Student: How does a binder grip a surface where exposed aromatic rings lie among acidic and basic side chains? My target is a polymerase nucleotidyl transferase domain-containing protein from Pseudomonadota.

Target sequence: MPELALERLDMQPQHLALLRELLHQHLPQAEVWAYGSRVNGDGHEASDLDLVVRQPADPKQETPALWEMKEALVESNLPIRVDVVDWAHIPASFHREIERAYVVVQTGSGDA

Starting 77-residue minibinder: DRRVLSDSELFRLFKRVKRALWRFLRDRDDDGEEFERWLAEFVREHRPELKELLRFFKQNGVDPFVYELLYRLVELA

Predicted complex (target, then binder):
């Protein structure tokens, strides 16, 4: 089962809420996955949060305004280092690595 | 003596490189000189793998900023 339940994300609820608010404000239509140590059981409070953003209608399409989102994260009160990559900008072999264990943080507004 | 990295090895190297680049950009701790020395040694030690990763990035659309910064670090070390 490559997609894991949101509860498997090793992150304090108040930090997750802030993250989701920022993601919704800046990238409301993007699908966002968490992966890496906070998802696979190797996380701790100092671990980076690894995020990948996707365009759900066409994953080959890059996500506009990603730099603005990264800036917003740096300037926020979130006490976690967040690393964000665009699904369209990483190779297919890396897609397969991420797909082994991930949590969906935002499904996007793809209903439009 | 060069060997082909597996997808998992490339992915782990990619994550390590991004962490190193992030720390490099934030150059703000009291170990700045020691960090730069470590980074130079890391690049030197892994130069063939990092070049393979760079070629892989170029062929596969990695974030242009990350590619450019890593390229500069590999060429300068």
């Amino acid at each position: 089962m490559p997609e894991l339940a949101l509860e498997r994300l090793d992150m304090q609820p108040q930090h997750l809420a802030l993250l989701r608010e920022l993601l919704h404000q800046h990238l409301p239509q993007a699908e966002v996955w968490a992966y890496g140590s906070r998802v696979n059981g190797d996380g701790h409070e100092a671990s980076d949060l690894d995020l990948v953003v996707r365009q759900p209608a066409d994953p080959k399409q890059e996500t506009p305004a990603l730099w603005e989102m990264k800036e917003a994260l740096v300037e926020s009160n979130l006490p976690i280092r967040v690393d964000v990559v665009d699904w369209a900008h990483i190779p297919a072999s890396f897609h397969r690595e991420i797909e082994r264990a991930y949590v969906v943080v935002q499904t996007g507004s793809g209903d439009a | 003596d060069r060997r082909v990295l597996s997808d998992s090895e490339l992915f782990r190297l990619f994550k390590r490189v991004k962490r190193a680049l992030w720390r490099f950009l934030r150059d703000r701790d009291d170990d700045g000189e020691e960090f730069e020395r470590w980074l130079a040694e890391f690049v030197r030690e892994h130069r063939p793998e990092l070049k393979e990763l760079l070629r892989f990035f170029k062929q596969n659309g990695v974030d242009p900023f990350v590619y450019e910064l890593l390229y500069r670090l590999v060429e300068l070390a």

Tutor: It must cover nonpolar surface without stranding charges away from water or a partner. All structures and outcomes here are computed predictions, not measurements.

Student: Briefly, how do F56M and F57L change binding?

Tutor: They leave predicted binding about as is, so the start remains our baseline. Both binder rings originally touch the target's F94. Their replacements reach only its P91, suggesting that other nonpolar side chains can serve here.

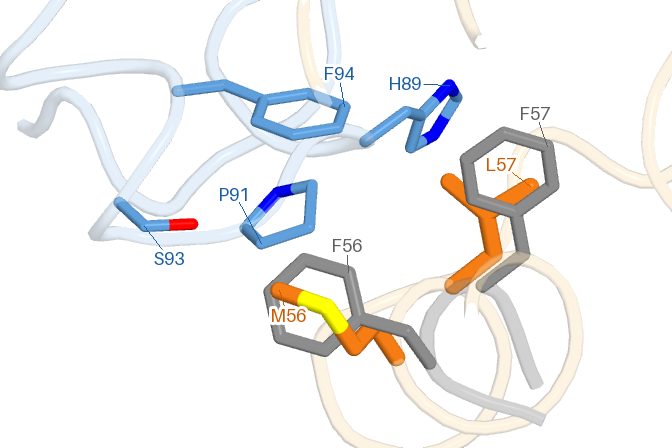
F56M and F57L near target P91 and F94, with old side chains gray, new ones orange and target residues blue. Only one of the repeated predictions is pictured each time, with dashes for its possible hydrogen bonds; the discussion ignores those that don't recur across predictions.

Student: Do F14L and D63P disrupt association?

Tutor: Yes, predicted association suffers. Binder F14 rests against target I90 and F94, while loop residue D63 grazes target H89. The variant has no reliable bound structure, so blaming the lost ring or a stiffened loop is guesswork.

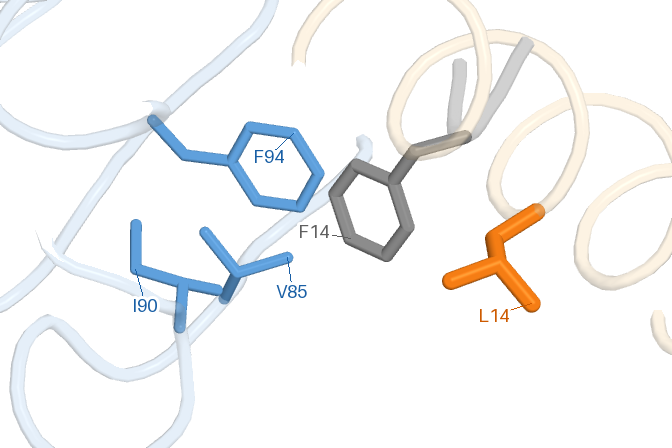
F14L beside target V85, I90 and F94.

Student: Is the S8H, R26E, V62H, D63T variant a gain or a loss?

Tutor: Seemingly a wash, as modelled. Binder H8 preserves serine's hydrogen bond to target E97, and R26E removes a positive charge near target R81, without net benefit. The two loop positions have little contact to lose.

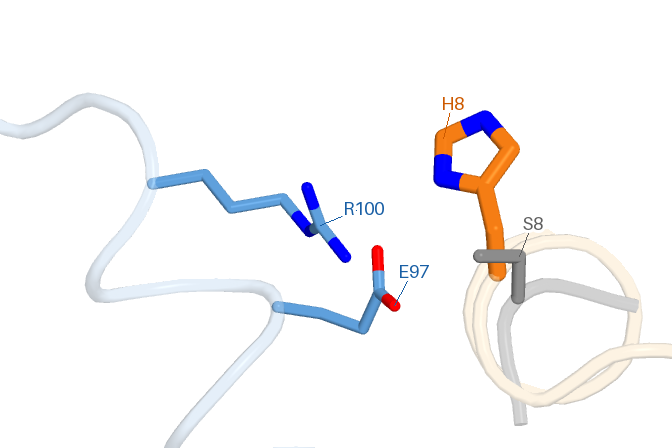
S8H beside target E97 and R100.

Student: What are F14Y, K18E and W22F likely to do?

Tutor: Likely enhance predicted binding greatly, and this becomes the baseline. Along the binder's first helix, the charge reversal at 18 trades a salt bridge with target D83 for one with K70. Binder F22 meets target W67, K70, E71 and V74, where tryptophan meets just V74, and Y14 retains target I90 and F94. The new pairing and broader packing plausibly help, though neither is isolated.

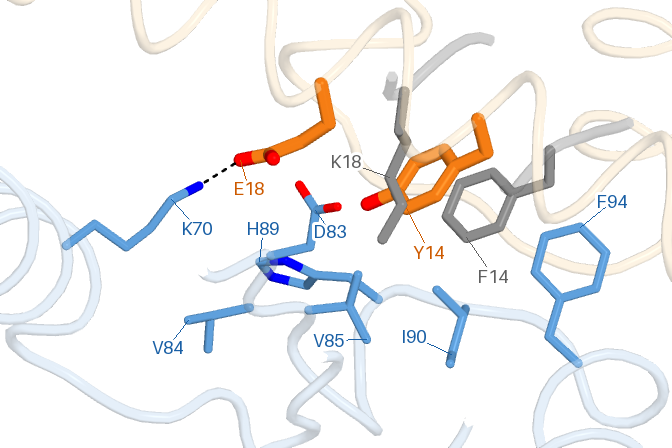
F14Y and K18E among target K70, D83, I90 and F94.

Student: How do D7I and N60E change binding?

Tutor: They boost predicted binding greatly, and both carry forward. Binder I7 extends its contact from target S93 to F94 and E97, putting a nonpolar side chain beside the ring. Binder E60 stays against target P91 and adds a hydrogen bond to S93. Either could contribute.

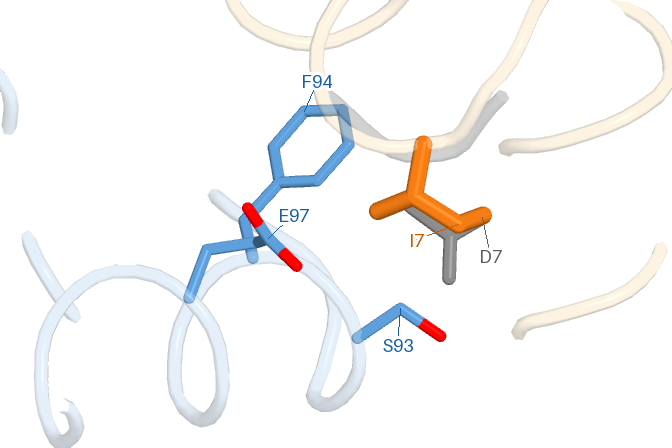
D7I beside target S93, F94 and E97.

Student: Do F11Y, K15A, R19K and R26H disrupt association?

Tutor: Yes, severely, in the prediction. In the baseline binder, F11 nestles among target Y35, I90, F94 and I98, K15 and R19 pair with target D50 and D83, and R26 touches target W67. No dependable complex emerges to show which change matters.

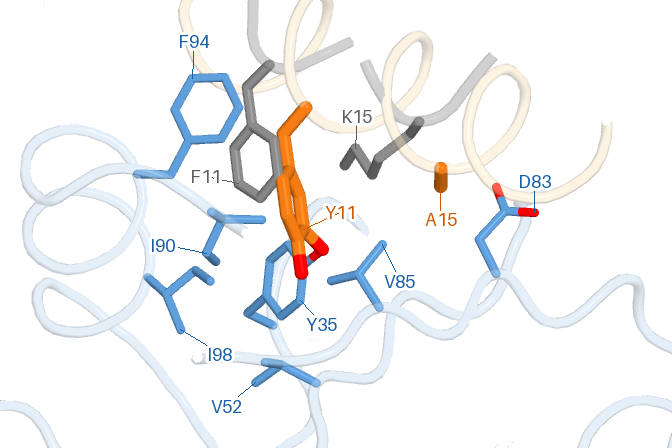
F11Y and K15A near target Y35, D83, V85 and F94.

Student: Would you call F11L, F22Y and F57Y a gain or a loss?

Tutor: Seemingly a large predicted loss. Binder L11 gives up target Y35 and I90, and Y22 gives up target E71. A new hydrogen bond from binder Y57 to the target's H89 backbone evidently fails to compensate, but no single substitution can be blamed.

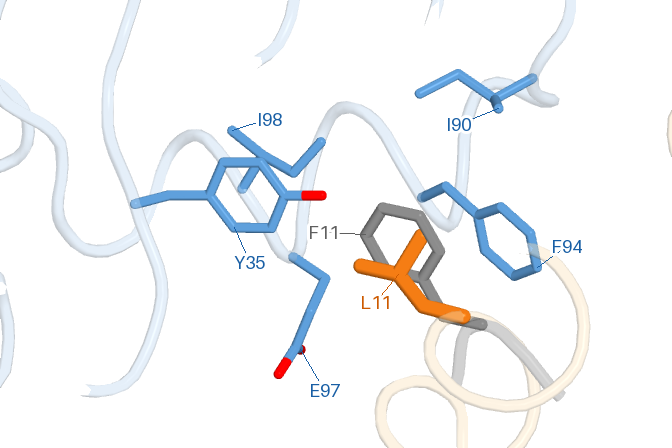
F11L among target Y35, I90, F94 and I98.

Student: What should I expect from Y14H, L25F and L53M?

Tutor: Expect much diminished binding. The smaller binder H14 loses target V85, M53 loses a faint touch on target F94, and position 25 keeps target W67. Binder E60 also loses its hydrogen bond to target S93, so the disturbance may spread.

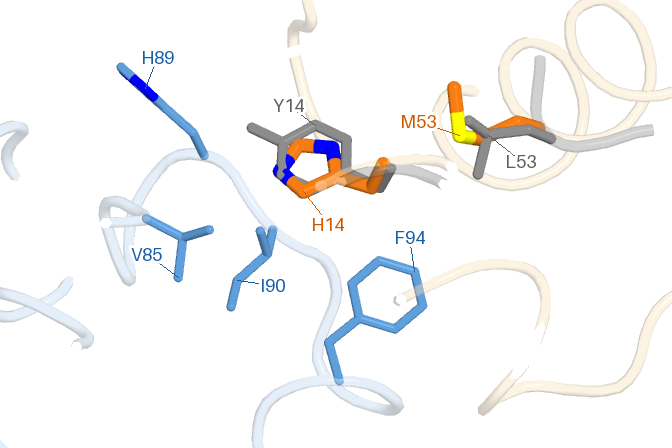
Y14H and L53M near target V85, I90 and F94.

Student: Explain how F11Y, R19H, L25F and V66T change binding.

Tutor: They sharply erode predicted binding. Binder Y11 gains a hydrogen bond to target Y35 but loses I90, H19 forfeits the salt bridge to target D83, and T66 only skims target H89. Binder F25 still meets target W67. The losses apparently outweigh the new bond.

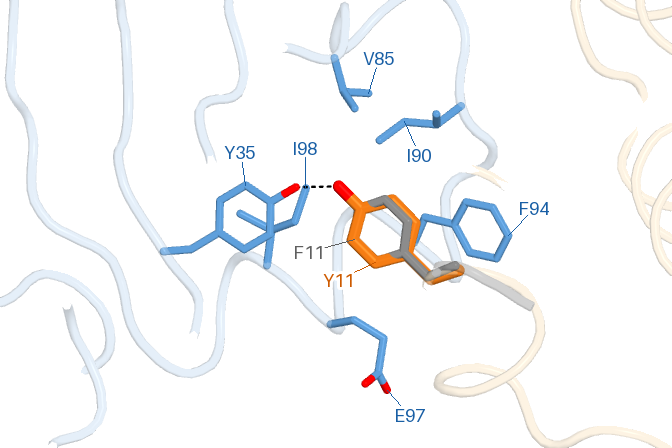
F11Y among target Y35, I90, F94 and I98.

Student: Do F11G, E18D, E60D and V62S disrupt association?

Tutor: Yes, modelled association is badly disrupted. Binder D18 still pairs with target K70, while D60 swaps the bond to target S93 for A92's backbone, and S62 bonds to target I90's backbone. Glycine, however, removes nearly all packing at 11 and may loosen the helix.

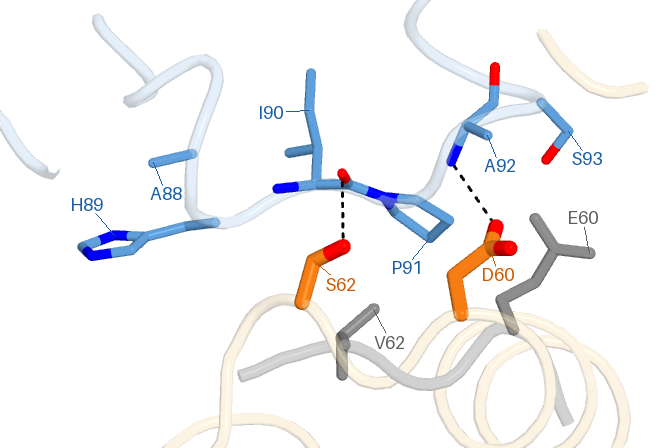
E60D and V62S beside target I90, P91, A92 and S93.

Student: Gain or loss for S8R, Y14E and F57Y?

Tutor: A large loss, by prediction. Binder R8 drops the hydrogen bond to target E97, and E14 loses target V85 and I90, while Y57 keeps its partners. A carboxylate probably suits that nonpolar patch poorly, since shedding its water is costly.

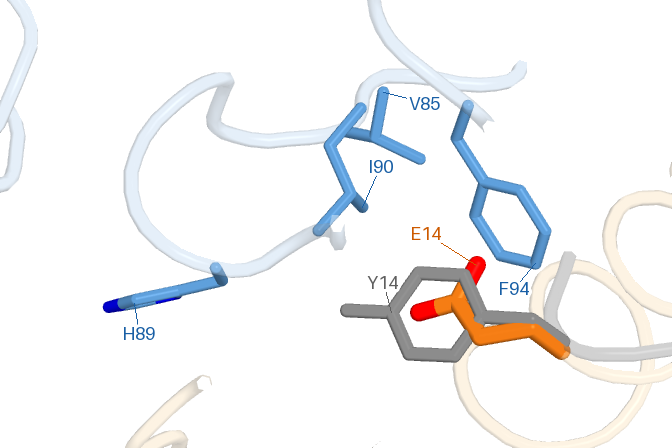
Y14E near target V85, I90 and F94.

Student: What are F11Y and F22A likely to do?

Tutor: Likely diminish computed binding greatly. Binder Y11 again bonds to target Y35, but A22 reaches none of target W67, K70 and E71, and binder R26 leaves W67 too. Uncovering that patch is a plausible cause, although tyrosine may share the blame.

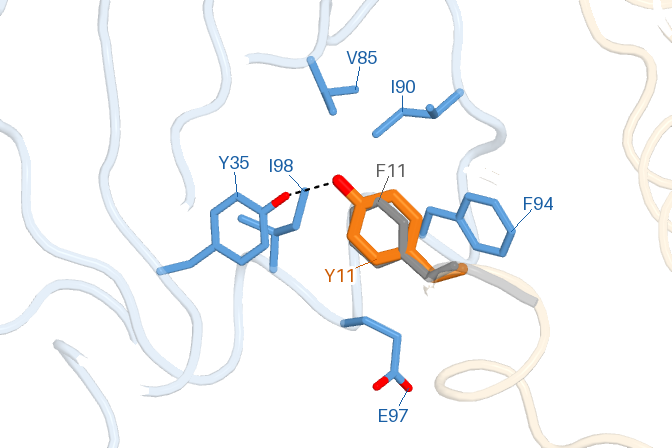
F11Y beside target Y35, F94 and I98.

Student: How do F56I, F57Y and E60Q affect binding?

Tutor: They erode predicted binding. Binder Y57 and Q60 add hydrogen bonds to the target backbone, yet positions 56 and 57 both leave target F94. The starting design tolerates a similar departure, so these contacts explain the result only partly.

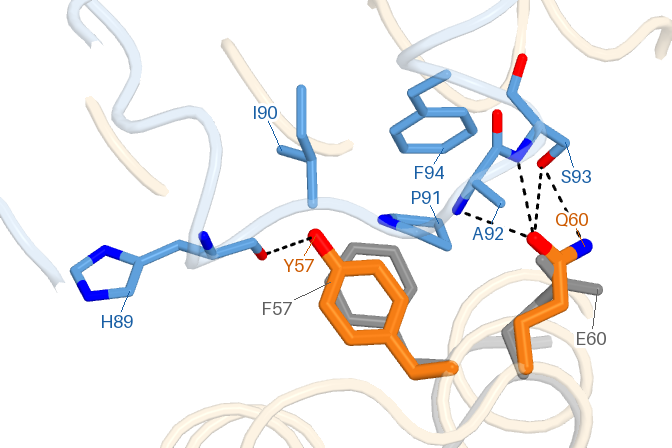
E60Q and F57Y near target H89, P91, A92 and S93.

Student: Do I7A and E60H disrupt association?

Tutor: Yes, predicted association falls steeply. Binder A7 only brushes target S93, F94 and E97, and H60 lacks glutamate's hydrogen bond to S93. This mirrors the earlier gain at these positions, again without separating them.

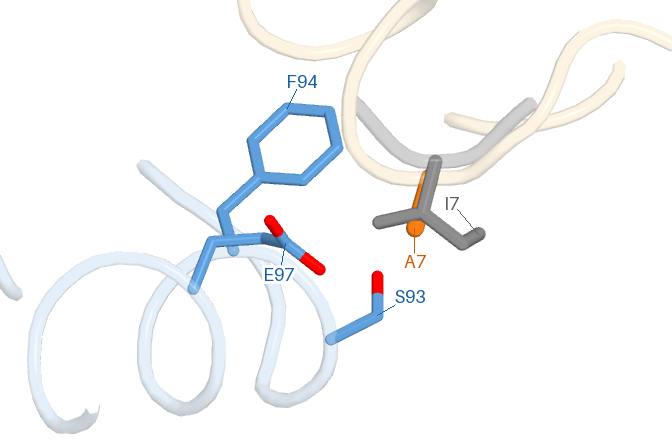
I7A beside target S93, F94 and E97.

Student: In your view, are I7M, R19N and L25Y a gain or a loss?

Tutor: Seemingly neither, as computed, so the baseline stands. Binder M7 keeps isoleucine's partners, and Y25 stays on target W67. Binder N19 replaces a salt bridge with hydrogen bonds to target K70 and D83 and removes a like charge near R81, perhaps an even trade.

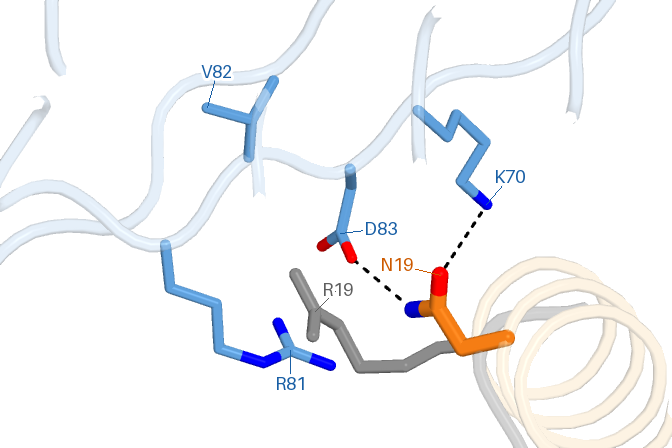
R19N near target K70, R81 and D83.

Student: What's the likely effect of E18S, L53F and F56V?

Tutor: Far weaker predicted binding. None of the new side chains holds steady contact. The binder loses its salt bridge from 18 to target K70 and its packing from 56 against target P91, S93 and F94, probably because serine and valine are too short.

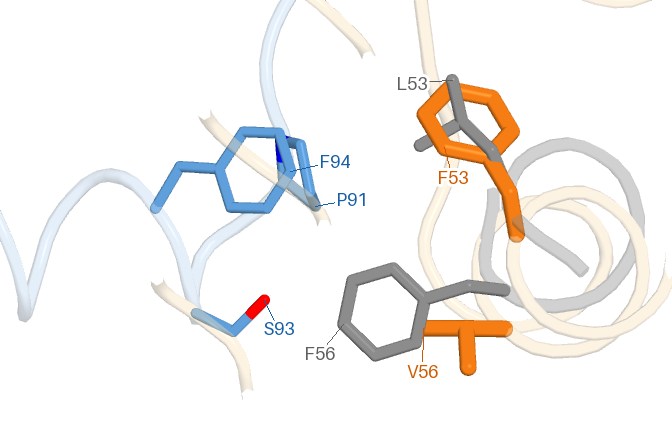
F56V and L53F near target P91, S93 and F94.

Student: How do L10M, R19K and F22L change binding?

Tutor: They heavily erode modelled binding. Binder M10 still touches target F94, K19 still pairs with target D83, and L22 keeps target W67 and K70 while losing E71. The ring at 22 may matter, but such modest contact changes hardly explain the size.

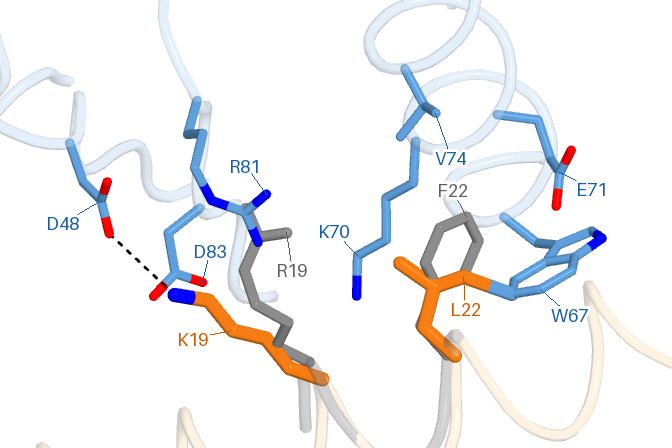
R19K and F22L among target W67, K70, E71 and D83.

Student: Do F11L, A40L, R55A and F56L disrupt association?

Tutor: No, predicted association is promoted, giving a new baseline. Binder L56 keeps phenylalanine's partners, L11 retains only target F94, and positions 40 and 55 make no steady contact. Elsewhere, binder K15 gains packing against target D50 and D83, and L53 against target F94. The cause is unclear, but F11L is evidently tolerable in this company.

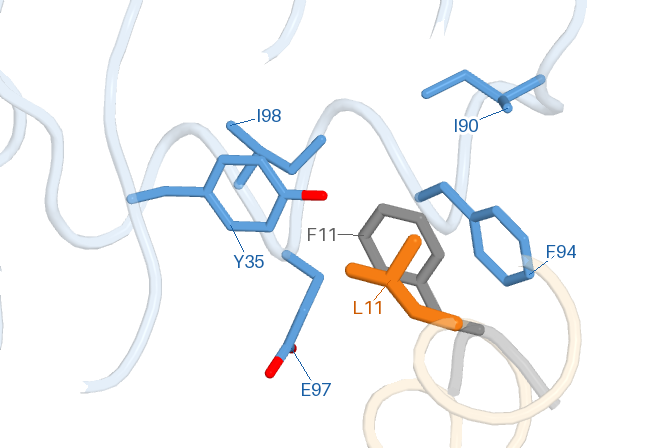
F11L near target Y35, I90, F94 and I98.

Student: Which design is best overall?

Tutor: That one, predicted to bind far better than the start. It carries D7I, F11L, F14Y, K18E, W22F, A40L, R55A, F56L and N60E.

Final sequence: DRRVLSISELLRLYKRVERALFRFLRDRDDDGEEFERWLLEFVREHRPELKELLALFKQEGVDPFVYELLYRLVELA

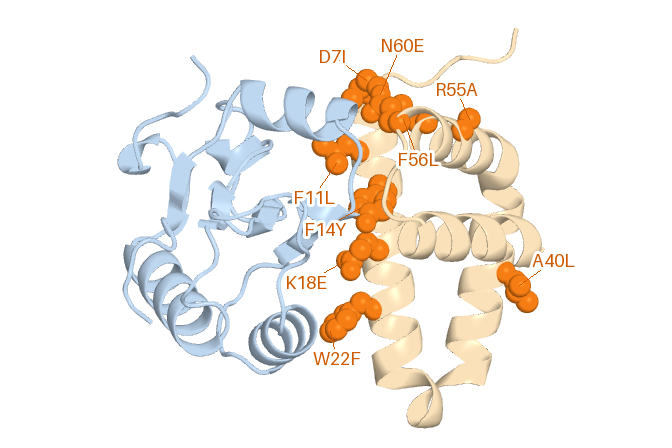
The final complex, with the target pale blue, the binder pale orange and side chains differing from the start as orange spheres.

Student: So what does this target want from a binder?

Tutor: The predictions favor covering two aromatic patches. Around target F94 and P91, they favor sizeable nonpolar side chains at binder positions 7, 10, 11, 56 and 57, plus tyrosine or phenylalanine at 14. Leucine can serve at 11 and 56. At target W67, they favor binder F22, supported by 25 and 26.

Polar partners complete the favored interface: an acid at binder 18 for target K70, a base at 15 for target D50, a salt bridge or hydrogen bond from 19 to target D83, and glutamate at 60 for target S93.

Because the substitutions come in groups, each preference is an inference. Still, the predictions discourage tiny side chains at binder 7, 11 or 22, an acid at 14, and trading packing for extra hydrogen bonds. Every variant with tyrosine at 11 or 57 fares worse.